An antibody Fv against a bacterial ester cyclase

The binder covers a surface of the ester cyclase made of helices and their neighboring loops, where exposed hydrophobic side chains lie among lysines and acidic residues. Structures and outcomes alike come from computation, and none has been measured.

Target sequence: MRRFIDEVWNKGNVDVADEIFHPEASSPSAPALPLGAEGVKFIVKMMRDAFSDYWMEITHIVAEDDRVAARFRQGGTHDGDLMGIAPTGKKVEWTEIGVLRIADGKVVESWYDVDMLGLMGQLGVGGSGGGN

Starting heavy and light chains: VH: EVKLVESGGGLVQPGGSLKLSCATSGFTFSNYYMYWVRQNSEKRLEWVAFIMKSGDLTFYADIVKGRFTISRDNAKNTLYLQMSRLKSEDTAMYYCTRSKPTLYSDGILLLNLDDWGQGTLVTVSA VL: DIQMTQTTSSLSASLGDRVTISCRASQDIGRLLNWYQQKPDGTVKLLIFYADELRSGVPSRFSGSGSGTDYSLTISNLEQEDIATYFCQQNLNGKPTFGGGTKLEIL

Structure prediction before any mutation:
């Protein structure tokens, strides 16, 4: 988990995701994205394009059986387009929870819940269909 | 006015190469993800390639992987498709399309082929 | 790969009619289904996304419905400008595939 956050999310070394995720790993929370590491690379690049100083840290991590769950803080300066929202220049911070299922040492399934309402509120957004 | 204009198509022999261009205007090109989609003589549409707005990440349909390269020049507002080792089954009208990922109210990220060019014809024939 | 099937390749109707075009996916696609219109001159436009959402600027006589594997496009009160071929497209797992198209002709 920590290597994943440090290399992929914080440094943008997205090819490290190929070592962590099974090629067919599903993400039910993001069904339009590619399976496996490619979907992870997409999201990471999207966030780093929107926030040039993007950062993420684990605040809590727990494991039970074949599942790992973690809570994250993440943030940056909104200086690029974010899912249809034009740059606001604001520094923001929001949270996320992820649950990963592990098989044979690789992630095979992942679920994510992001505080989008909190993020959109900080951006002051009446843009594309984000929270109210 | 949003415009996407493809060019560079033509007649080429099997094994040959072509480079397609898509000149864009009327929008901020660097804010859009881009696709190539093709339509064969039987009128079937097929996704070819995808590129993120910075150009750092690309995806390809399996049938073109290793032979085609999508790229972009954001300073020139132009998308490219370098095609190599062309086969007869690559004969098609090639369209560029733009996409802006959009978060739907249920939290699902949507990736649509929002706007399309008129296409450029590639014919691969002996 | 996810196969998208439009069993009706050609459809004829009169001005003012209501027509329904069907599209079936080979697996559940979670409403990640779009409809595109291709005019005779080759121009392609997005009409409907996410199964039933009308794109801005598209006339309200177009509507989409469906879930799971079965989806449809309905065109009410047909107009001459609706002469086109209509394609469904799924976008699950970042690998879009298209149906074979349904050509609409006005008598």
């Amino acid at each position: 988990m920590r290597r994943f956050i440090d290399e992929v999310w914080n440094k943008g070394n997205v090819d490290v995701a190929d070592e962590i995720f099974h090629p067919e790993a599903s993400s039910p929370s993001a069904p339009a994205l590619p399976l496996g590491a490619e979907g992870v690379k997409f999201i990471v690049k999207m966030m780093r394009d929107a926030f040039s100083d993007y950062w993420m840290e684990i605040t809590h991590i727990v494991a039970e059986d074949d599942r790992v769950a973690a809570r994250f803080r993440q943030g940056g300066t909104h200086d690029g387009d974010l899912m249809g929202i034009a740059p606001t220049g604001k520094k923001v911070e929001w949270t996320e929870i992820g649950v990963l299922r592990i098989a044979d040492g690789k992630v095979v399934e992942s679920w994510y819940d992001v505080d989008m309402l909190g993020l959109m509120g900080q951006l002051g957004v009446g843009g594309s269909g984000g929270g109210n | 006015e949003v415009k996407l204009v493809e060019s560079g198509g033509g007649l080429v022999q099997p094994g040959g190469s072509l480079k397609l261009s898509c000149a864009t205007s009327g929008f901020t090109f660097s804010n859009y993800y881009m696709y190539w989609v093709r339509q064969n003589s039987e009128k079937r549409l097929e996704w070819v390639a995808f590129i993120m707005k910075s150009g750092d990440l690309t995806f390809y349909a399996d049938i073109v992987k290793g032979r085609f390269t999508i790229s972009r020049d954001n300073a020139k507002n132009t998308l490219y498709l370098q095609m190599s080792r062309l086969k007869s089954e690559d004969t098609a009208m090639y369209y560029c399309t733009r996409s802006k990922p959009t978060l739907y109210s249920d939290g699902i990220l949507l990736l649509n082929l929002d706007d399309w060019g008129q296409g450029t014809l590639v014919t691969v024939s002996a | 790969d996810i196969q998208m099937t439009q069993t009706t390749s050609s459809l004829s109707a009169s001005l003012g009619d209501r027509v329904t075009i069907s599209c079936r996916a080979s697996q559940d696609i979670g409403r990640l289904l779009n409809w595109y219109q291709q005019k005779p001159d080759g121009t392609v436009k997005l009409l409907i996304f996410y199964a039933d959402e009308l794109r801005s600027g598209v006339p309200s006589r177009f509507s989409g419905s469906g879930s799971g594997t079965d989806y449809s496009l309905t065109i009410s009160n047909l107009e001459q400008e609706d002469i086109a071929t209509y394609f469904c497209q799924q976008n699950l797992n970042g690998k879009p595939t298209f149906g074979g198209g349904t050509k609409l002709e006005i008598l």

Numbering is sequential along each chain, not by an antibody scheme. All edits are in the binder, and contact partners without a chain label belong to the target.

At the start, heavy-chain CDR-H2 lies against Glu38, Lys41, Phe42, Lys45, Met46 and Asp49 on a target helix. CDR-H3 reaches Met83 and Met116, while the light chain meets the loop at Pro31 and Ala32. This design is the first running best.

The variant with heavy-chain F59N and P101L and light-chain L32I is predicted to perform worse than the running best. The small, polar heavy-chain Asn59 gives up the ring's contacts with Pro34 and Glu38, and light-chain Ile32 only grazes Pro31 and Ala32. These losses apparently outweigh the new packing of heavy-chain Leu101 against Phe42, Met46 and Met83.

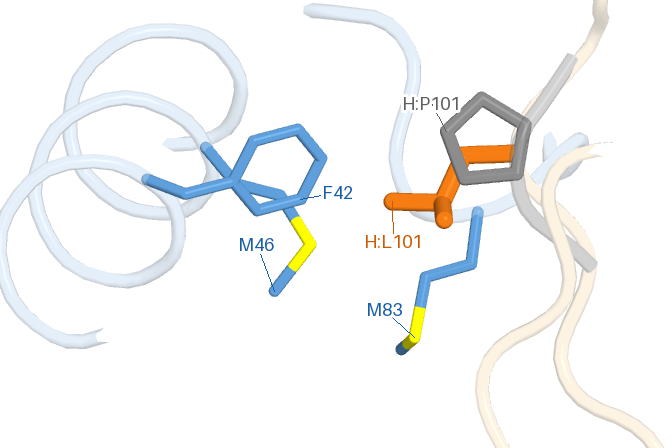
Heavy-chain P101L beside target Phe42, Met46 and Met83, with the old side chain gray, the new one orange and target residues blue. The close-ups each come from a single predicted structure, whose polar contacts are dashed; the description keeps to bonds found in a majority of the models.

With heavy-chain S54K and light-chain N91R, the predicted affinity improves. Heavy-chain Ser54 hardly reaches Asp49, whereas the longer, positive lysine rests against it and forms a salt bridge. Light-chain position 91 stays marginal to Pro31 and Ala32, so the charge pair is the likelier cause. Both edits are carried forward.

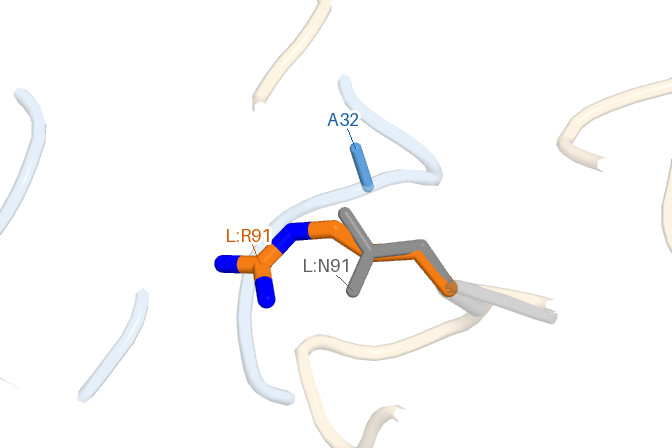
Light-chain N91R near target Ala32.

Calculations indicate that heavy-chain F50D and L109Y disfavor complex formation. Heavy-chain Tyr109 adds Ala30 and Ile43 to the leucine's partners, Leu33, Met46 and Met83. However, heavy-chain Phe50 and Leu57 no longer supply their contacts with Phe42, and a carboxylate is probably a poor neighbor for that ring. Heavy-chain Asp106 also comes near the like-charged Asp113.

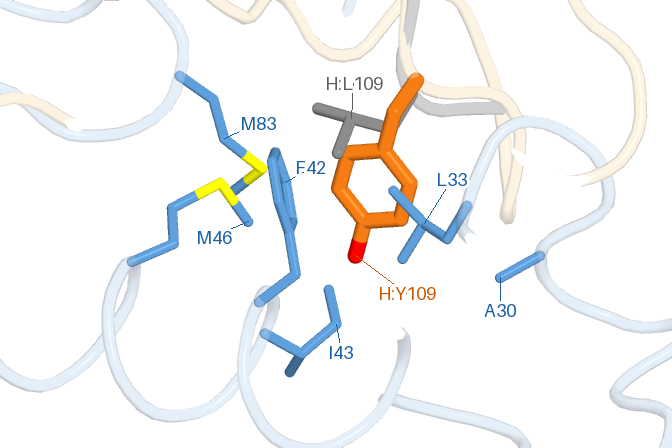
Heavy-chain L109Y with target Ala30, Leu33, Phe42, Ile43, Met46 and Met83.

The modelled effect of heavy-chain Y33D and T102M with light-chain R91Y is an improvement in binding. Light-chain Tyr91 lays its ring against Ala32, which arginine only brushed. Heavy-chain Asp33 largely surrenders the contact with Phe42, and heavy-chain Met102 remains peripheral. Elsewhere, heavy-chain Pro101 settles onto Phe42 and Met46, and heavy-chain Leu103 gains a backbone hydrogen bond with Met83. The benefit may lie in this resettling, and all three edits join the running best.

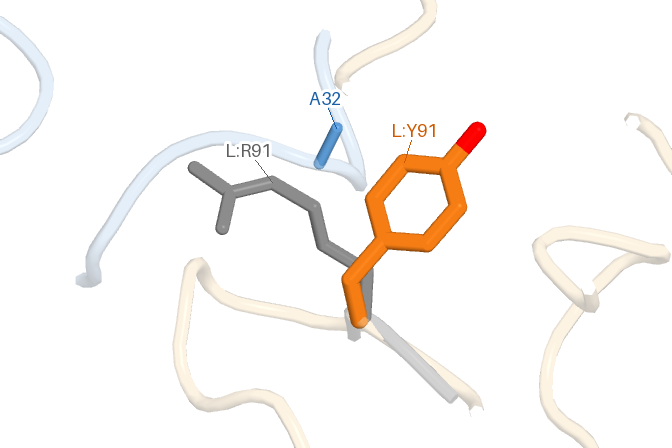
Light-chain R91Y beside target Ala32.

Heavy-chain F50Y, K54P and D56E are flagged for a possible loss of predicted affinity. Heavy-chain Tyr50 still meets Phe42, but proline cannot keep the salt bridge to Asp49. Heavy-chain Glu56 loses the salt bridge to Lys45 despite retaining the charge, which suggests that side-chain length matters there.

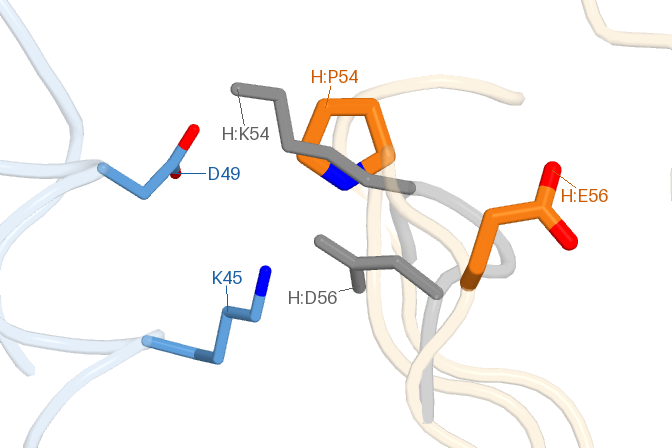
Heavy-chain D56E and K54P with target Lys45 and Asp49.

Heavy-chain L57R with light-chain N93D is a large predicted loss for binding. No reliable pose emerges, so the new contacts are unknown. Heavy-chain Leu57 had rested on Lys41, Phe42 and Lys45, where another positive charge could be repelled. Light-chain Asn93 had touched Leu35 and made a backbone hydrogen bond with Pro31.

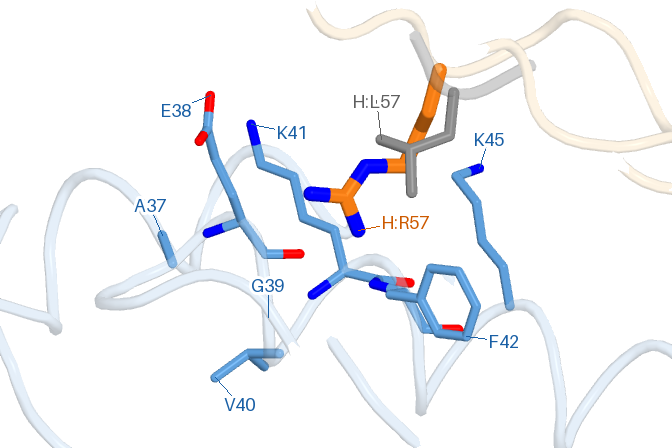
Heavy-chain L57R, laid onto the earlier design's pose, near target Glu38, Lys41, Phe42 and Lys45.

The heavy-chain K100Y and L109F variant is expected to perform far worse than the running best. Heavy-chain Tyr100 loses the lysine's contact with Asp81 and finds no stable replacement, and the backbone bond from heavy-chain Leu103 to Met83 disappears. Heavy-chain Phe109 keeps the leucine's partners. These changes hardly explain so large a drop.

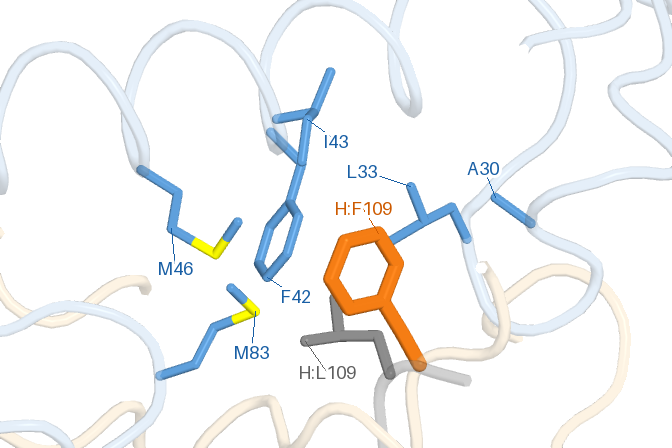
Heavy-chain L109F among target Leu33, Phe42, Met46 and Met83.

For heavy-chain P101F with light-chain Y91I, the computed affinity declines sharply. Heavy-chain Phe101 keeps Phe42 but trades Met46 for Leu33, and light-chain Ile91 scarcely reaches Ala32. Heavy-chain Ile108 lets go of Pro31, and heavy-chain Leu109 of Leu33 and Met46. Replacing the rigid proline may disturb CDR-H3 as a whole.

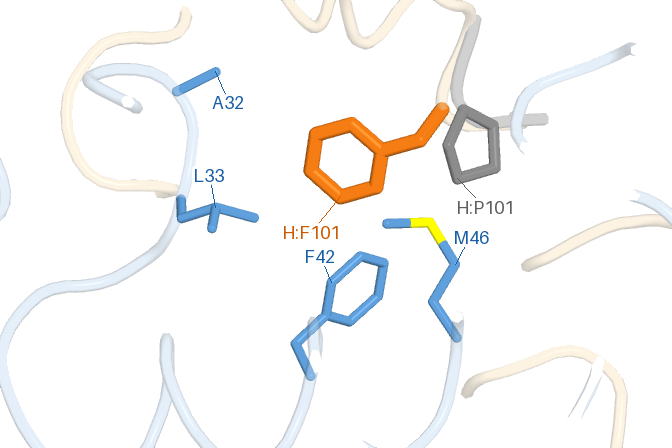
Heavy-chain P101F with target Ala32, Leu33, Phe42 and Met46.

Calculations indicate that heavy-chain P101T and light-chain N93G disfavor the complex. Heavy-chain Thr101 holds Met46 but not Phe42, and heavy-chain Leu109 slips off Met46. Light-chain Gly93 preserves the backbone bond with Pro31 but has no side chain to offer Leu35. Thinner hydrophobic packing is a plausible cause.

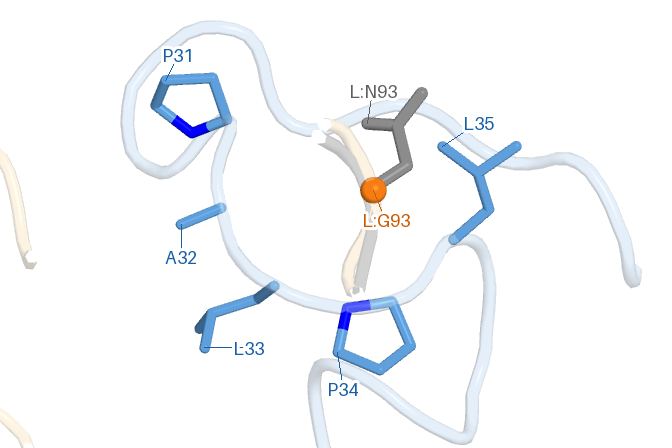
Light-chain N93G along the target loop from Pro31 to Leu35.

The predicted effect of heavy-chain F59W and K100Q is stronger binding. Heavy-chain Trp59 retains Pro34 and Glu38, extends to Phe42 and hydrogen-bonds to Glu38, something an indole can do and a phenyl ring cannot. Heavy-chain Gln100 turns from Asp81 to Met83 and Gly84, while heavy-chain Lys53 engages Asp81 through a salt bridge and a bond to its backbone. These gains seem to offset contacts lost by heavy-chain Leu103 and Leu109, and both edits are kept.

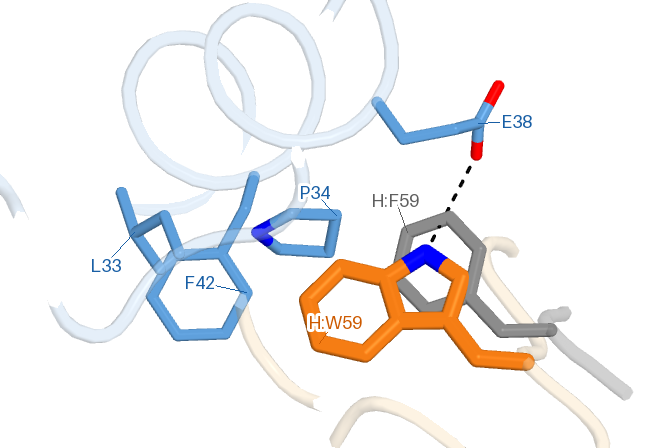
Heavy-chain F59W with target Leu33, Pro34, Glu38 and Phe42.

Heavy-chain K53R and W59F with light-chain N93R register as a possible loss in modelled affinity. Heavy-chain Arg53 keeps the salt bridge to Asp81, but not the bond to its backbone or the pairing with Asp49. Heavy-chain Phe59 forfeits Phe42 and the hydrogen bond to Glu38. A new bond from light-chain Arg93 to the backbone of Ser27 apparently does not compensate.

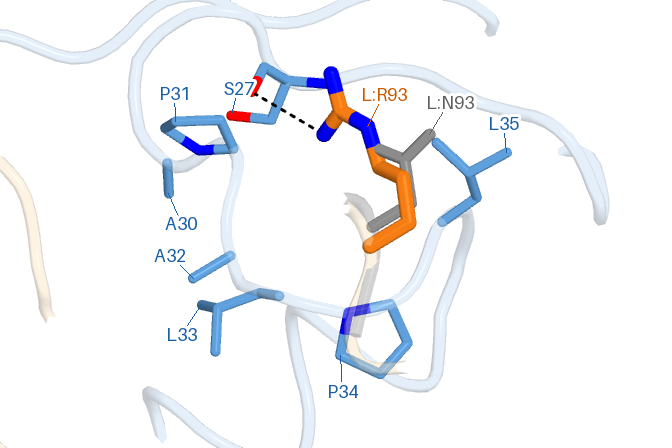
Light-chain N93R near target Ser27, Pro31 and Leu35.

Heavy-chain L57H with light-chain G94M is a computed loss for binding. Heavy-chain His57 hydrogen-bonds to Glu38 and Lys45 but leaves Phe42, while light-chain Met94 adds packing on Leu33, Pro34 and Phe42. The newcomers may displace better interactions, since heavy-chain Trp59 loses Phe42 and its bond to Glu38, and heavy-chain Asp56 exchanges its Lys45 salt bridge for a backbone hydrogen bond.

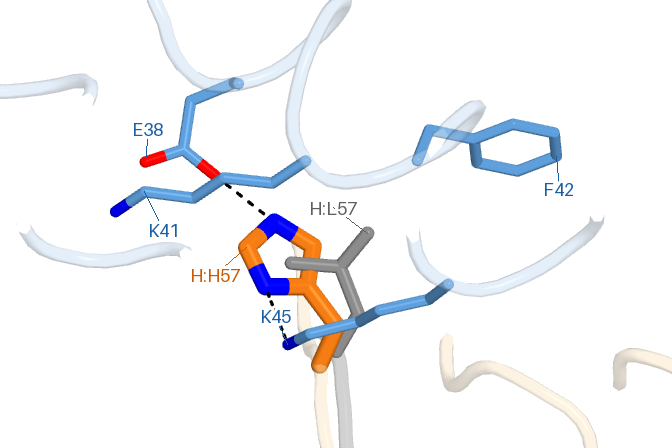
Heavy-chain L57H with target Glu38, Lys41, Phe42 and Lys45.

The variant with heavy-chain F50P and L57I and light-chain Y91A is predicted to perform far worse than the running best. It yields no trustworthy pose, so no individual edit can be blamed. It removes the rings that met Phe42 and Ala32 and reshapes another partner of Phe42, and proline may also strain the backbone.

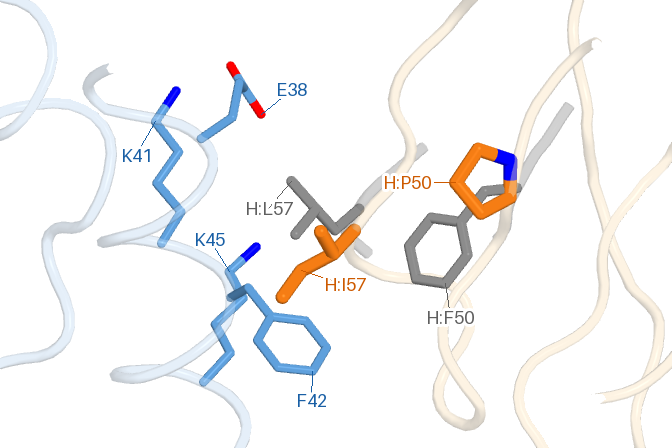
Heavy-chain L57I and F50P with target Glu38, Lys41, Phe42 and Lys45.

With heavy-chain D56G and L109P, the expected affinity falls steeply. Glycine cannot form the salt bridge to Lys45, and heavy-chain Pro109 touches Ala30 in place of Leu33 and Phe42. Heavy-chain Lys54 also loses its salt bridge to Asp49, so charge pairing and hydrophobic packing appear to suffer together.

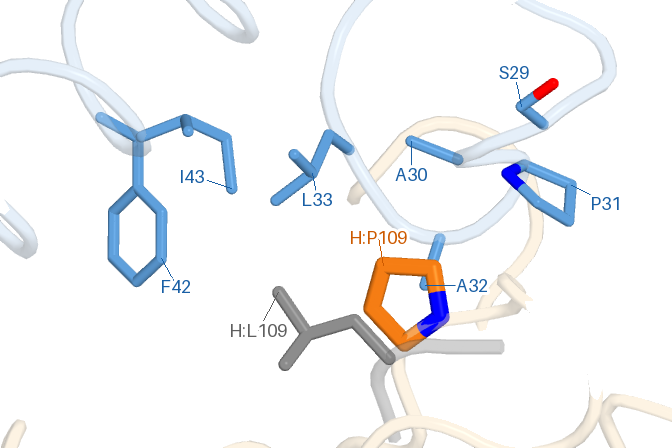
Heavy-chain L109P near target Ala30, Leu33 and Phe42.

The overall best design carries heavy-chain Y33D, S54K, F59W, K100Q and T102M with light-chain N91Y. It has a confidently modelled interface and is predicted to bind far better than the start.

Final sequences: VH: EVKLVESGGGLVQPGGSLKLSCATSGFTFSNYDMYWVRQNSEKRLEWVAFIMKKGDLTWYADIVKGRFTISRDNAKNTLYLQMSRLKSEDTAMYYCTRSQPMLYSDGILLLNLDDWGQGTLVTVSA VL: DIQMTQTTSSLSASLGDRVTISCRASQDIGRLLNWYQQKPDGTVKLLIFYADELRSGVPSRFSGSGSGTDYSLTISNLEQEDIATYFCQQYLNGKPTFGGGTKLEIL

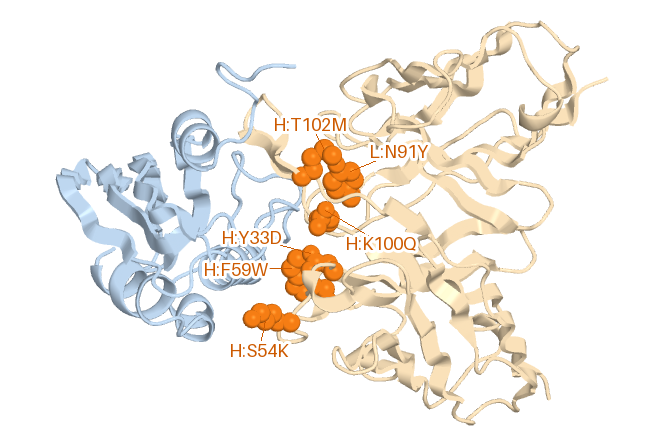
The whole final complex, with the target pale blue, the binder pale orange and side chains that differ from the start as orange spheres.

Because edits always come in groups, the preference at each position is an inference. The predictions favor a hydrophobic cluster around target Phe42 and Met46, built from heavy-chain Phe50, Met52, Leu57, Trp59, Pro101 and Leu109, with the tryptophan also bonding to Glu38. Around it they favor complementary charges of suitable length: heavy-chain Lys53 and Lys54 toward Asp49, the former also toward Asp81, and heavy-chain Asp56 toward Lys45. Heavy-chain Gln100 and Leu103 cover Met83. At the target's Pro31 and Ala32, they favor an aromatic ring at light-chain position 91 and backbone hydrogen bonds from light-chain Asn93 and Gly94.

The predictions argue against charged or polar replacements at heavy-chain positions 50 and 57, rings at heavy-chain position 109, replacing heavy-chain Pro101, and breaking the salt bridges. New contacts tend not to pay when established ones are lost with them.